The target is aspartate 1-decarboxylase.

Target sequence: MQRIMLRAKLHRVTVTEADLHYEGSCGIDEDLLDAAGMREFERIELYNVTNGERFDTYIIKAARGSGAISLNGAAARRAQVGDLLIICTYGPMSEEQSAAHKPQVVLVDDANRVKEIRKFPA

Starting minibinder sequence: SRYLSLEEVQQELQRMAREALEEMTRLLRAGDRAGQRRFLRRMKRRLKRFYRDAKAQHPDTLDDGQFERMERVYRIHKKGAEQ

Predicted starting complex, target first:
């Protein structure tokens, strides 16, 4: 039996662009993707800390070191530039894997740069 | 300055953020680090004046928190361009 587990999250990143006229996706600075172990086109769940909205989309790469978090298409209606997001990936794990699993949490500074990578205690 | 609805204020803030990203990208390609710093200083002053006026027109809705979030966005763009 497999469980759907939180694999990684980007904690309280700032939205840098919202564009209704672009194809629906979330652009994420490649440094943040590397730190979180997230991949382009991976499904993400997004929680808007500022306004309470919850939604999902997929990742596209944004320029490394840019600090970019862009919301495109329909996702742009769920947030404004400047909002804080929590961005999560989930995935299946075996019972054995899930028992020992610690999600990877990326903490950022006020410029969306990686400040700390933390394994969340279970 | 002229009256703007709350929707128009939000649209202008988003337009200013896009302009900043586009111009910083152009200046990065040109290798013009001093130009990047000058541009961001001008954009910060423009944002400050714009938001001060908008806040005066909508004192019950707009606050300094929204200005601080937008100022952070410009700082992110600046640091991204400087790397």
């Amino acid at each position: 039996m497999q469980r759907i587990m939180l694999r990684a999250k980007l904690h309280r990143v700032t939205v840098t662009e919202a564009d209704l006229h672009y194809e629906g996706s979330c652009g994420i600075d490649e440094d943040l993707l590397d730190a979180a172990g997230m991949r382009e086109f991976e499904r993400i769940e997004l929680y808007n800390v500022t306004n309470g909205e919850r939604f999902d989309t997929y990742i596209i790469k944004a320029a490394r070191g840019s600090g970019a978090i862009s919301l495109n298409g329909a996702a742009a209606r769920r947030a404004q530039v400047g909002d804080l997001l929590i961005i999560c990936t989930y995935g299946p794990m075996s019972e054995e894997q899930s028992a020992a699993h610690k999600p990877q949490v990326v903490l950022v500074d006020d410029a969306n740069r990686v400040k700390e990578i933390r394994k969340f205690p279970a | 300055s002229r009256y703007l609805s709350l929707e128009e204020v939000q649209q202008e803030l988003q337009r200013m953020a896009r302009e900043a990203l586009e111009e910083m990208t152009r200046l990065l390609r040109a290798g013009d680090r001093a130009g990047q710093r000058r541009f961001l200083r001008r954009m910060k002053r423009r944002l400050k004046r714009f938001y001060r006026d908008a806040k005066a027109q909508h004192p019950d809705t707009l606050d300094d928190g929204q200005f601080e979030r937008m100022e952070r966005v410009y700082r992110i763009h600046k640091k991204g361009a400087e790397q």

All structures and outcomes here are computed predictions, with nothing measured in a lab.

The starting design is the current lead, and the model cannot place it reliably enough to assign contacts. What happens on changing its isoleucine 76 to phenylalanine, in helix 3?

Result: The mutant is less likely to bind, by the model. Its placement is also uncertain, so contacts cannot explain why.

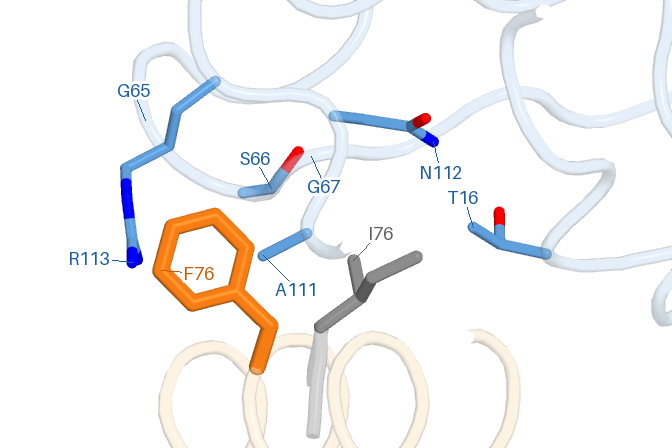
Isoleucine 76 to phenylalanine, with the old side chain gray, the new one orange, and target residues including Thr16, Gly67 and Ala111 blue. Here and below, any dashes link polar atoms that lie close in one sampled model; some don't hold up in repeat predictions, and the text doesn't count them.

What about arginine 18 to lysine in helix 1 together with valine 73 to asparagine in helix 3, both without defined contacts?

Result: The pair is predicted to weaken binding. No reliable pose emerges, and the edits' effects cannot be separated.

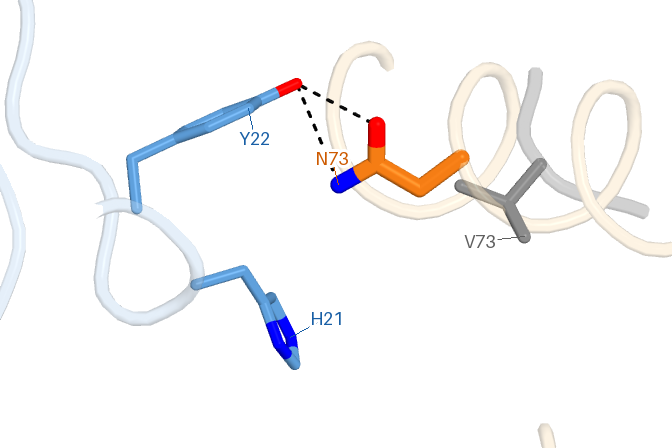
Valine 73 to asparagine, with the old binder overlaid on the new pose beside target His21 and Tyr22.

Binder Leu21, in helix 1, likewise has no settled partner. Does changing leucine 21 to phenylalanine matter?

Result: Predicted binding is about the same and the pose remains unresolved, so the current lead stays.

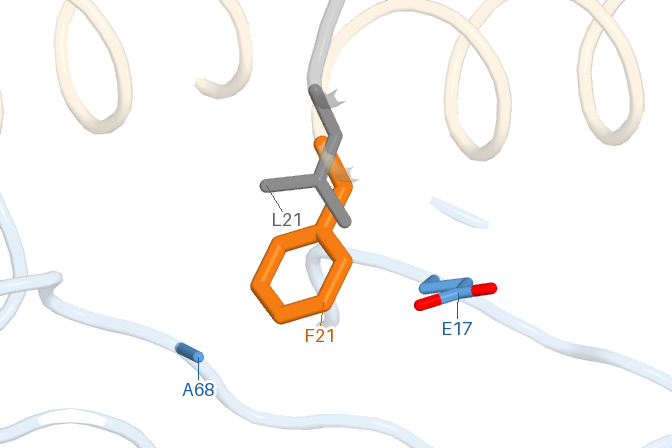
Leucine 21 to phenylalanine, with target Glu17 and Ala68.

Binder Gly80, in helix 3, also lacks defined contacts. How does glycine 80 to asparagine fare?

Result: The edit is predicted to strengthen binding greatly, making this mutant the current lead. Asn80 hydrogen-bonds to the target's Ala111 backbone and to Arg113, against which it also packs. Its amide, both a donor and an acceptor, probably anchors this end of the helix.

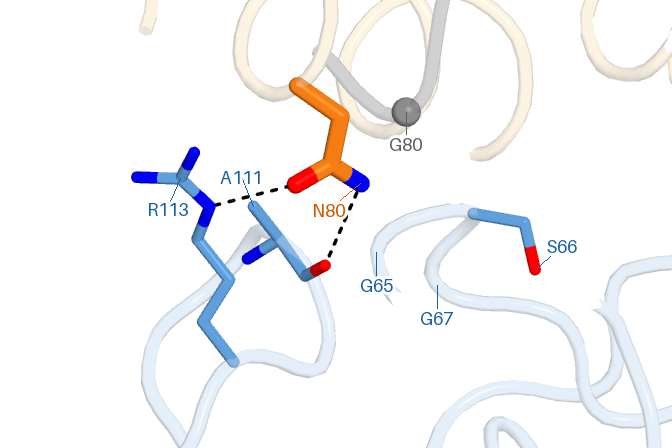
Glycine 80 to asparagine, with target Ser66, Ala111 and Arg113.

In helix 3, binder Gln66 grazes target Gln80. What follows from glutamine 66 to arginine?

Result: By the model, binding becomes far less likely, and the pose turns uncertain. So faint an original contact does little to explain this.

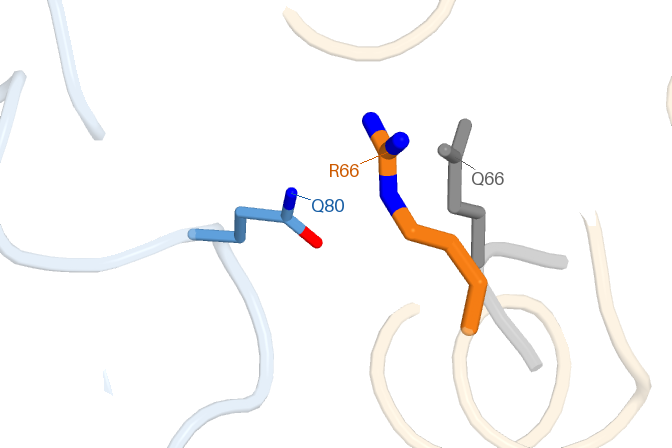
Glutamine 66 to arginine, with target Gln80.

Binder Asn80 hydrogen-bonds to target Ala111 and Arg113. What does asparagine 80 to tyrosine do?

Result: It is predicted to weaken binding. Tyr80 lies against target Gly65, Ser66, Gly67 and Arg113 without those hydrogen bonds. Elsewhere, binder Arg18 loses its salt bridge to target Glu17, and packing against target Val81 and Asp110 is lost. A ring seems a poor substitute for the compact amide.

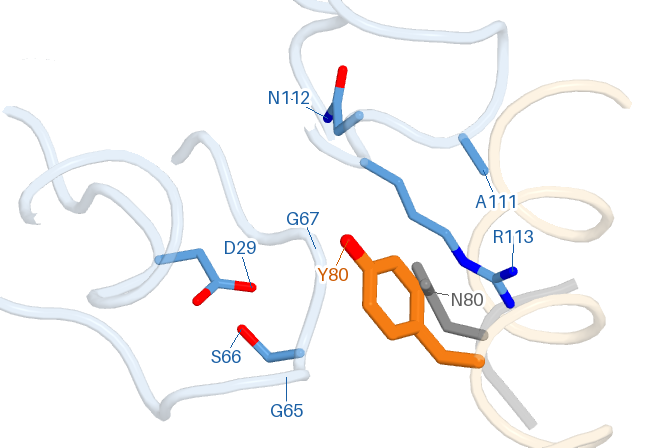
Asparagine 80 to tyrosine, with target Gly65, Ser66, Gly67 and Arg113.

Starting from the same hydrogen-bonded Asn80, what about asparagine 80 to phenylalanine?

Result: The model finds this mutant far less likely to bind and cannot place it reliably. Phenylalanine's side chain lacks polar groups, which supports the inference that this site favors hydrogen bonding.

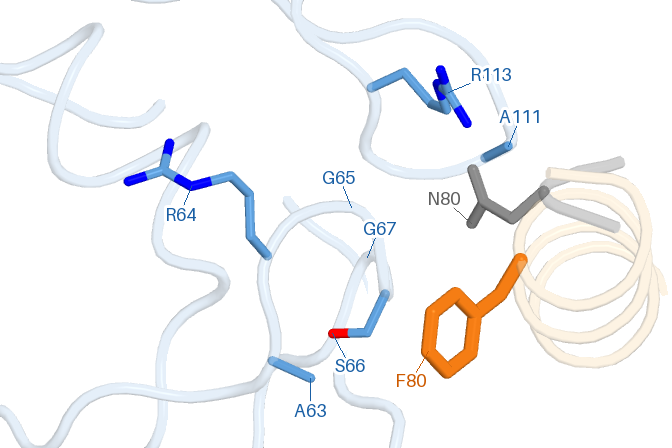
Asparagine 80 to phenylalanine, with target Ser66, Ala111 and Arg113.

Binder Arg29 in helix 1 brushes target Ala63, while binder Gly65 in helix 3 has no lasting target contact. What comes of arginine 29 to glutamate plus glycine 65 to serine?

Result: Together they are predicted to strengthen binding, and both enter the current lead. Their contacts are essentially unchanged. Altered charge or a steadier helix might help, but neither edit can be credited alone.

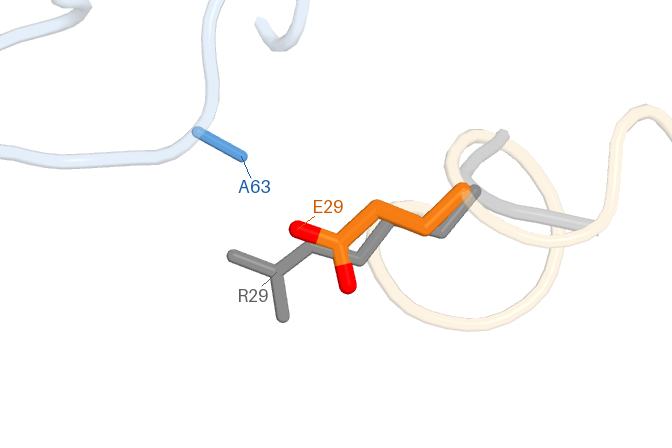
Arginine 29 to glutamate, with target Ala63.

Binder Arg69, in helix 3, forms a salt bridge with target Asp83. How does arginine 69 to tyrosine fare?

Result: Predicted binding weakens sharply, with no dependable pose. The likely cause is that neutral tyrosine cannot replace the charge pairing with the aspartate.

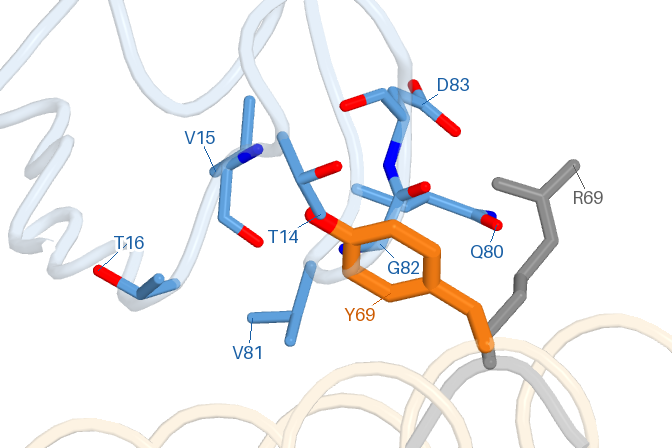
Arginine 69 to tyrosine, overlaid on the earlier pose, with target Val81, Gly82 and Asp83.

In helix 1, binder Gln14 only just reaches target Ala18. What is the effect of glutamine 14 to tyrosine?

Result: This mutant is far less likely to bind, by the model, and its placement becomes uncertain. The ring may be hard to accommodate, though the contacts do not establish that.

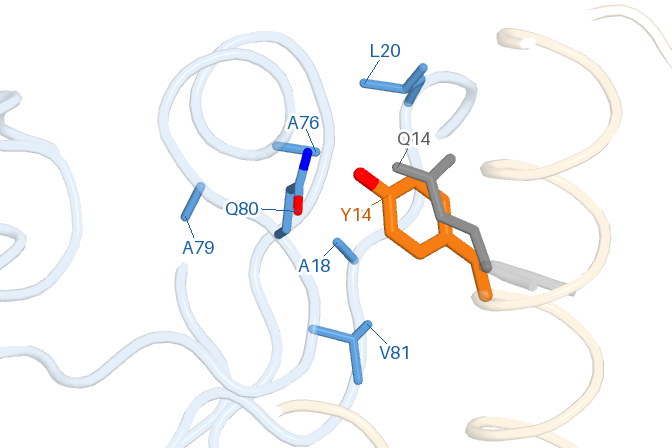
Glutamine 14 to tyrosine, with target Ala18, Gln80 and Val81.

Binder Val73, in helix 3, nestles against target Thr16 and Val81. What happens with valine 73 to methionine?

Result: Binding is predicted to weaken. The binder shifts, bringing Met73 against target Thr14, Thr16, Ala111 and Asn112. Binder Gln66 and Arg69 gain hydrogen bonds to the target backbone, but Arg72 loses one, and Arg69 gives up its salt bridge to target Asp83. The longer side chain probably displaces the helix from a better arrangement.

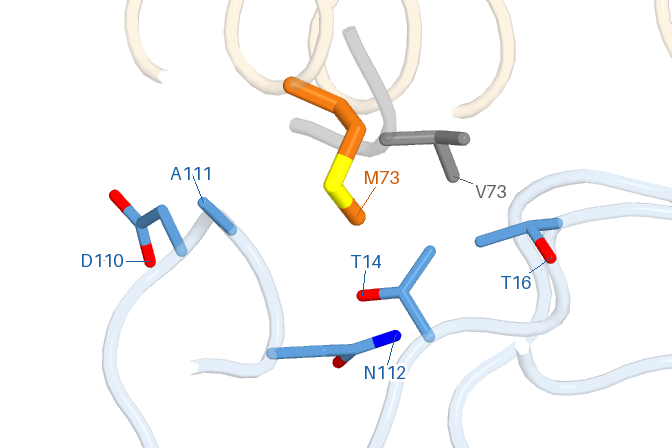
Valine 73 to methionine, with the old binder overlaid on the new pose beside target Thr14, Thr16, Ala111 and Asn112.

Binder Glu22, in helix 1, makes no consistent target contact. What does glutamate 22 to glutamine do?

Result: By the model, the mutant is more likely to bind, and it becomes the current lead. Gln22 merely skims target Tyr22. Removing a negative charge from the helix that faces target Glu17 and Asp19 may matter more than that touch.

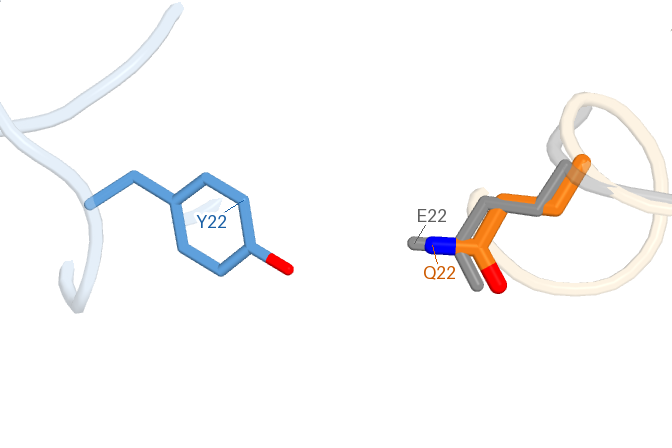
Glutamate 22 to glutamine, with target Tyr22.

Binder Ala17, in helix 1, rests on target Val81. Binder Asn80 now hydrogen-bonds to the target backbone at Ser66 and Ala111 and leans on Arg113. What follows from alanine 17 to leucine with asparagine 80 to glycine?

Result: The combination is predicted to weaken binding greatly, leaving no reliable pose. Losing the amide is a plausible cause, given its earlier effect alone, although crowding by Leu17 could contribute.

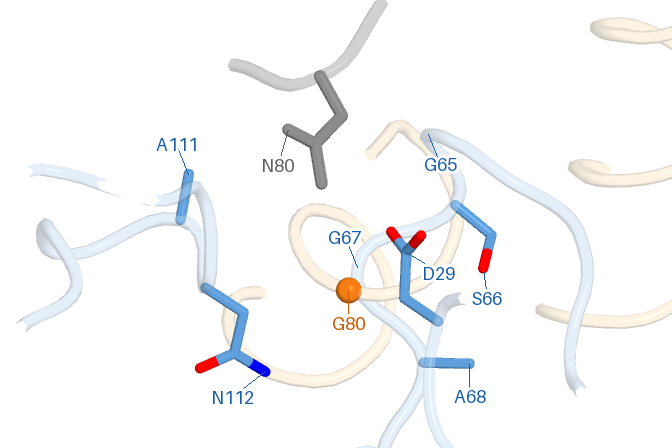
Asparagine 80 to glycine, overlaid on the earlier pose, with target Ser66, Gly67 and Ala111.

Binder Leu28, in helix 1, sits against target Gly65. What about leucine 28 to glycine?

Result: Binding is far less likely, by the model. Gly28 keeps no steady hold on the target, although other binder residues gain contacts with target Ala18, Gln80 and Val81. Glycine probably costs both nonpolar packing and helix stability.

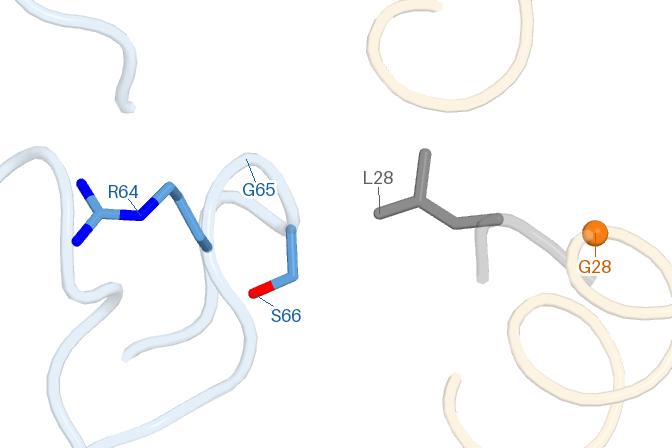
Leucine 28 to glycine, with target Arg64, Gly65 and Ser66.

In helix 3, binder His77 lightly touches target Ser66. How does histidine 77 to tyrosine fare?

Result: The edit is predicted to strengthen binding and joins the current lead. Tyr77 packs against target Thr16 and hydrogen-bonds to it, plausibly because a ring with a hydroxyl suits threonine's partly nonpolar, partly polar character. Binder Arg69 gains packing and a backbone hydrogen bond at target Val81, and binder Arg72 bonds to target Thr14. These gains apparently outweigh the packing that binder Ala17, Leu21 and Leu28 lose with target Val81, Ala68 and Gly65, respectively.

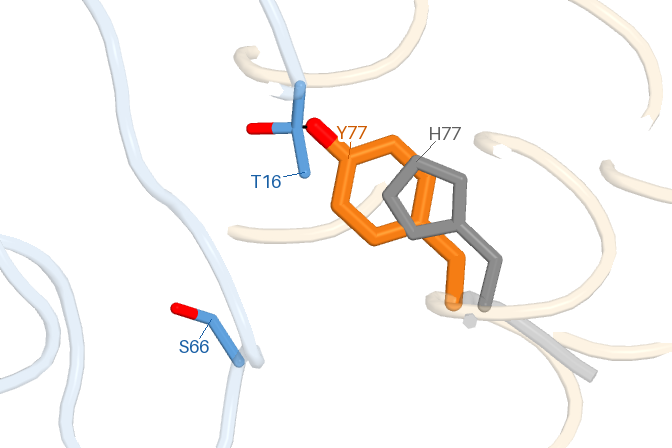
Histidine 77 to tyrosine, with target Thr16 and Ser66.

Binder Arg18 forms salt bridges with the target's Glu17 and Asp19, lies against its Tyr22 and hydrogen-bonds to its Asn72. Binder Arg69 engages target Val81 and Asp83. What comes of arginine 18 to valine with arginine 69 to glutamate?

Result: The model makes this mutant far less likely to bind, with no trustworthy pose. Valine cannot form salt bridges and glutamate probably repels target Asp83, but each edit's share is unknown.

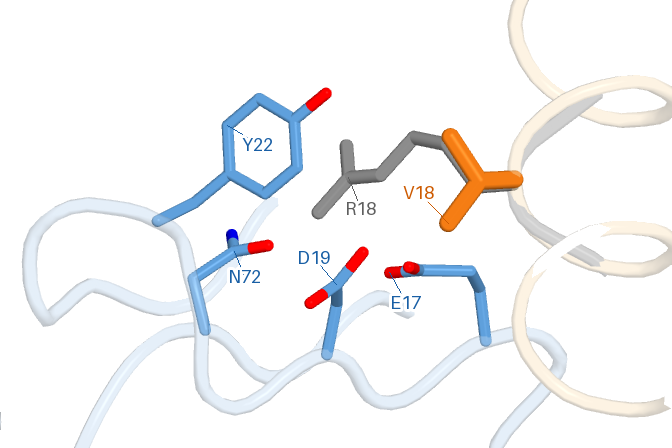
Arginine 18 to valine, overlaid on the earlier pose, with target Glu17, Asp19, Tyr22 and Asn72.

The best design overall carries glutamate 22 to glutamine, arginine 29 to glutamate, glycine 65 to serine, histidine 77 to tyrosine and glycine 80 to asparagine. By the model, it has a confident interface and is far more likely to bind than the start.

Final sequence: SRYLSLEEVQQELQRMAREALQEMTRLLEAGDRAGQRRFLRRMKRRLKRFYRDAKAQHPDTLDDSQFERMERVYRIYKKNAEQ

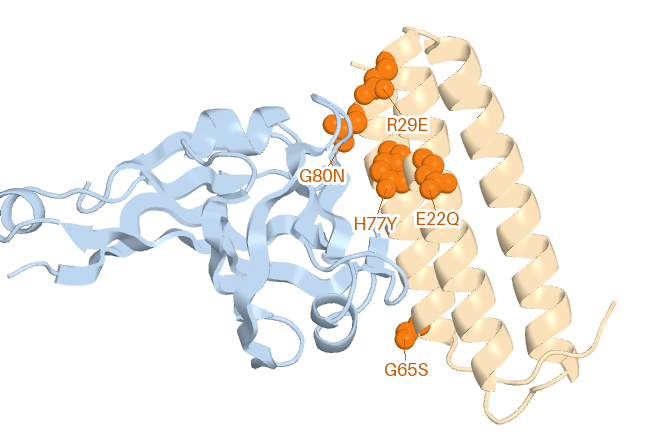
The final complex, with the target pale blue, the binder pale orange and side chains that differ from the start as orange spheres.

Against this target, the predictions favor positive side chains facing its acidic residues: binder Arg18 at Glu17 and Asp19, Arg69 at Asp83, and Lys79 at Asp110. They also favor a compact amide at binder position 80, bonding to target Ala111 and Arg113, and tyrosine at 77 against target Thr16. Neutral glutamine is preferred to glutamate at binder position 22.

Nonpolar packing completes the modelled interface, with binder Val73 and Ile76 around target Thr16, and binder Leu21 and Leu28 against target Glu17 and Ser66. In the binder, the predictions argue against aromatic rings at 14, 69 or 80, arginine at 66, methionine at 73, glycine at 28, and removing the arginines at 18 and 69 together.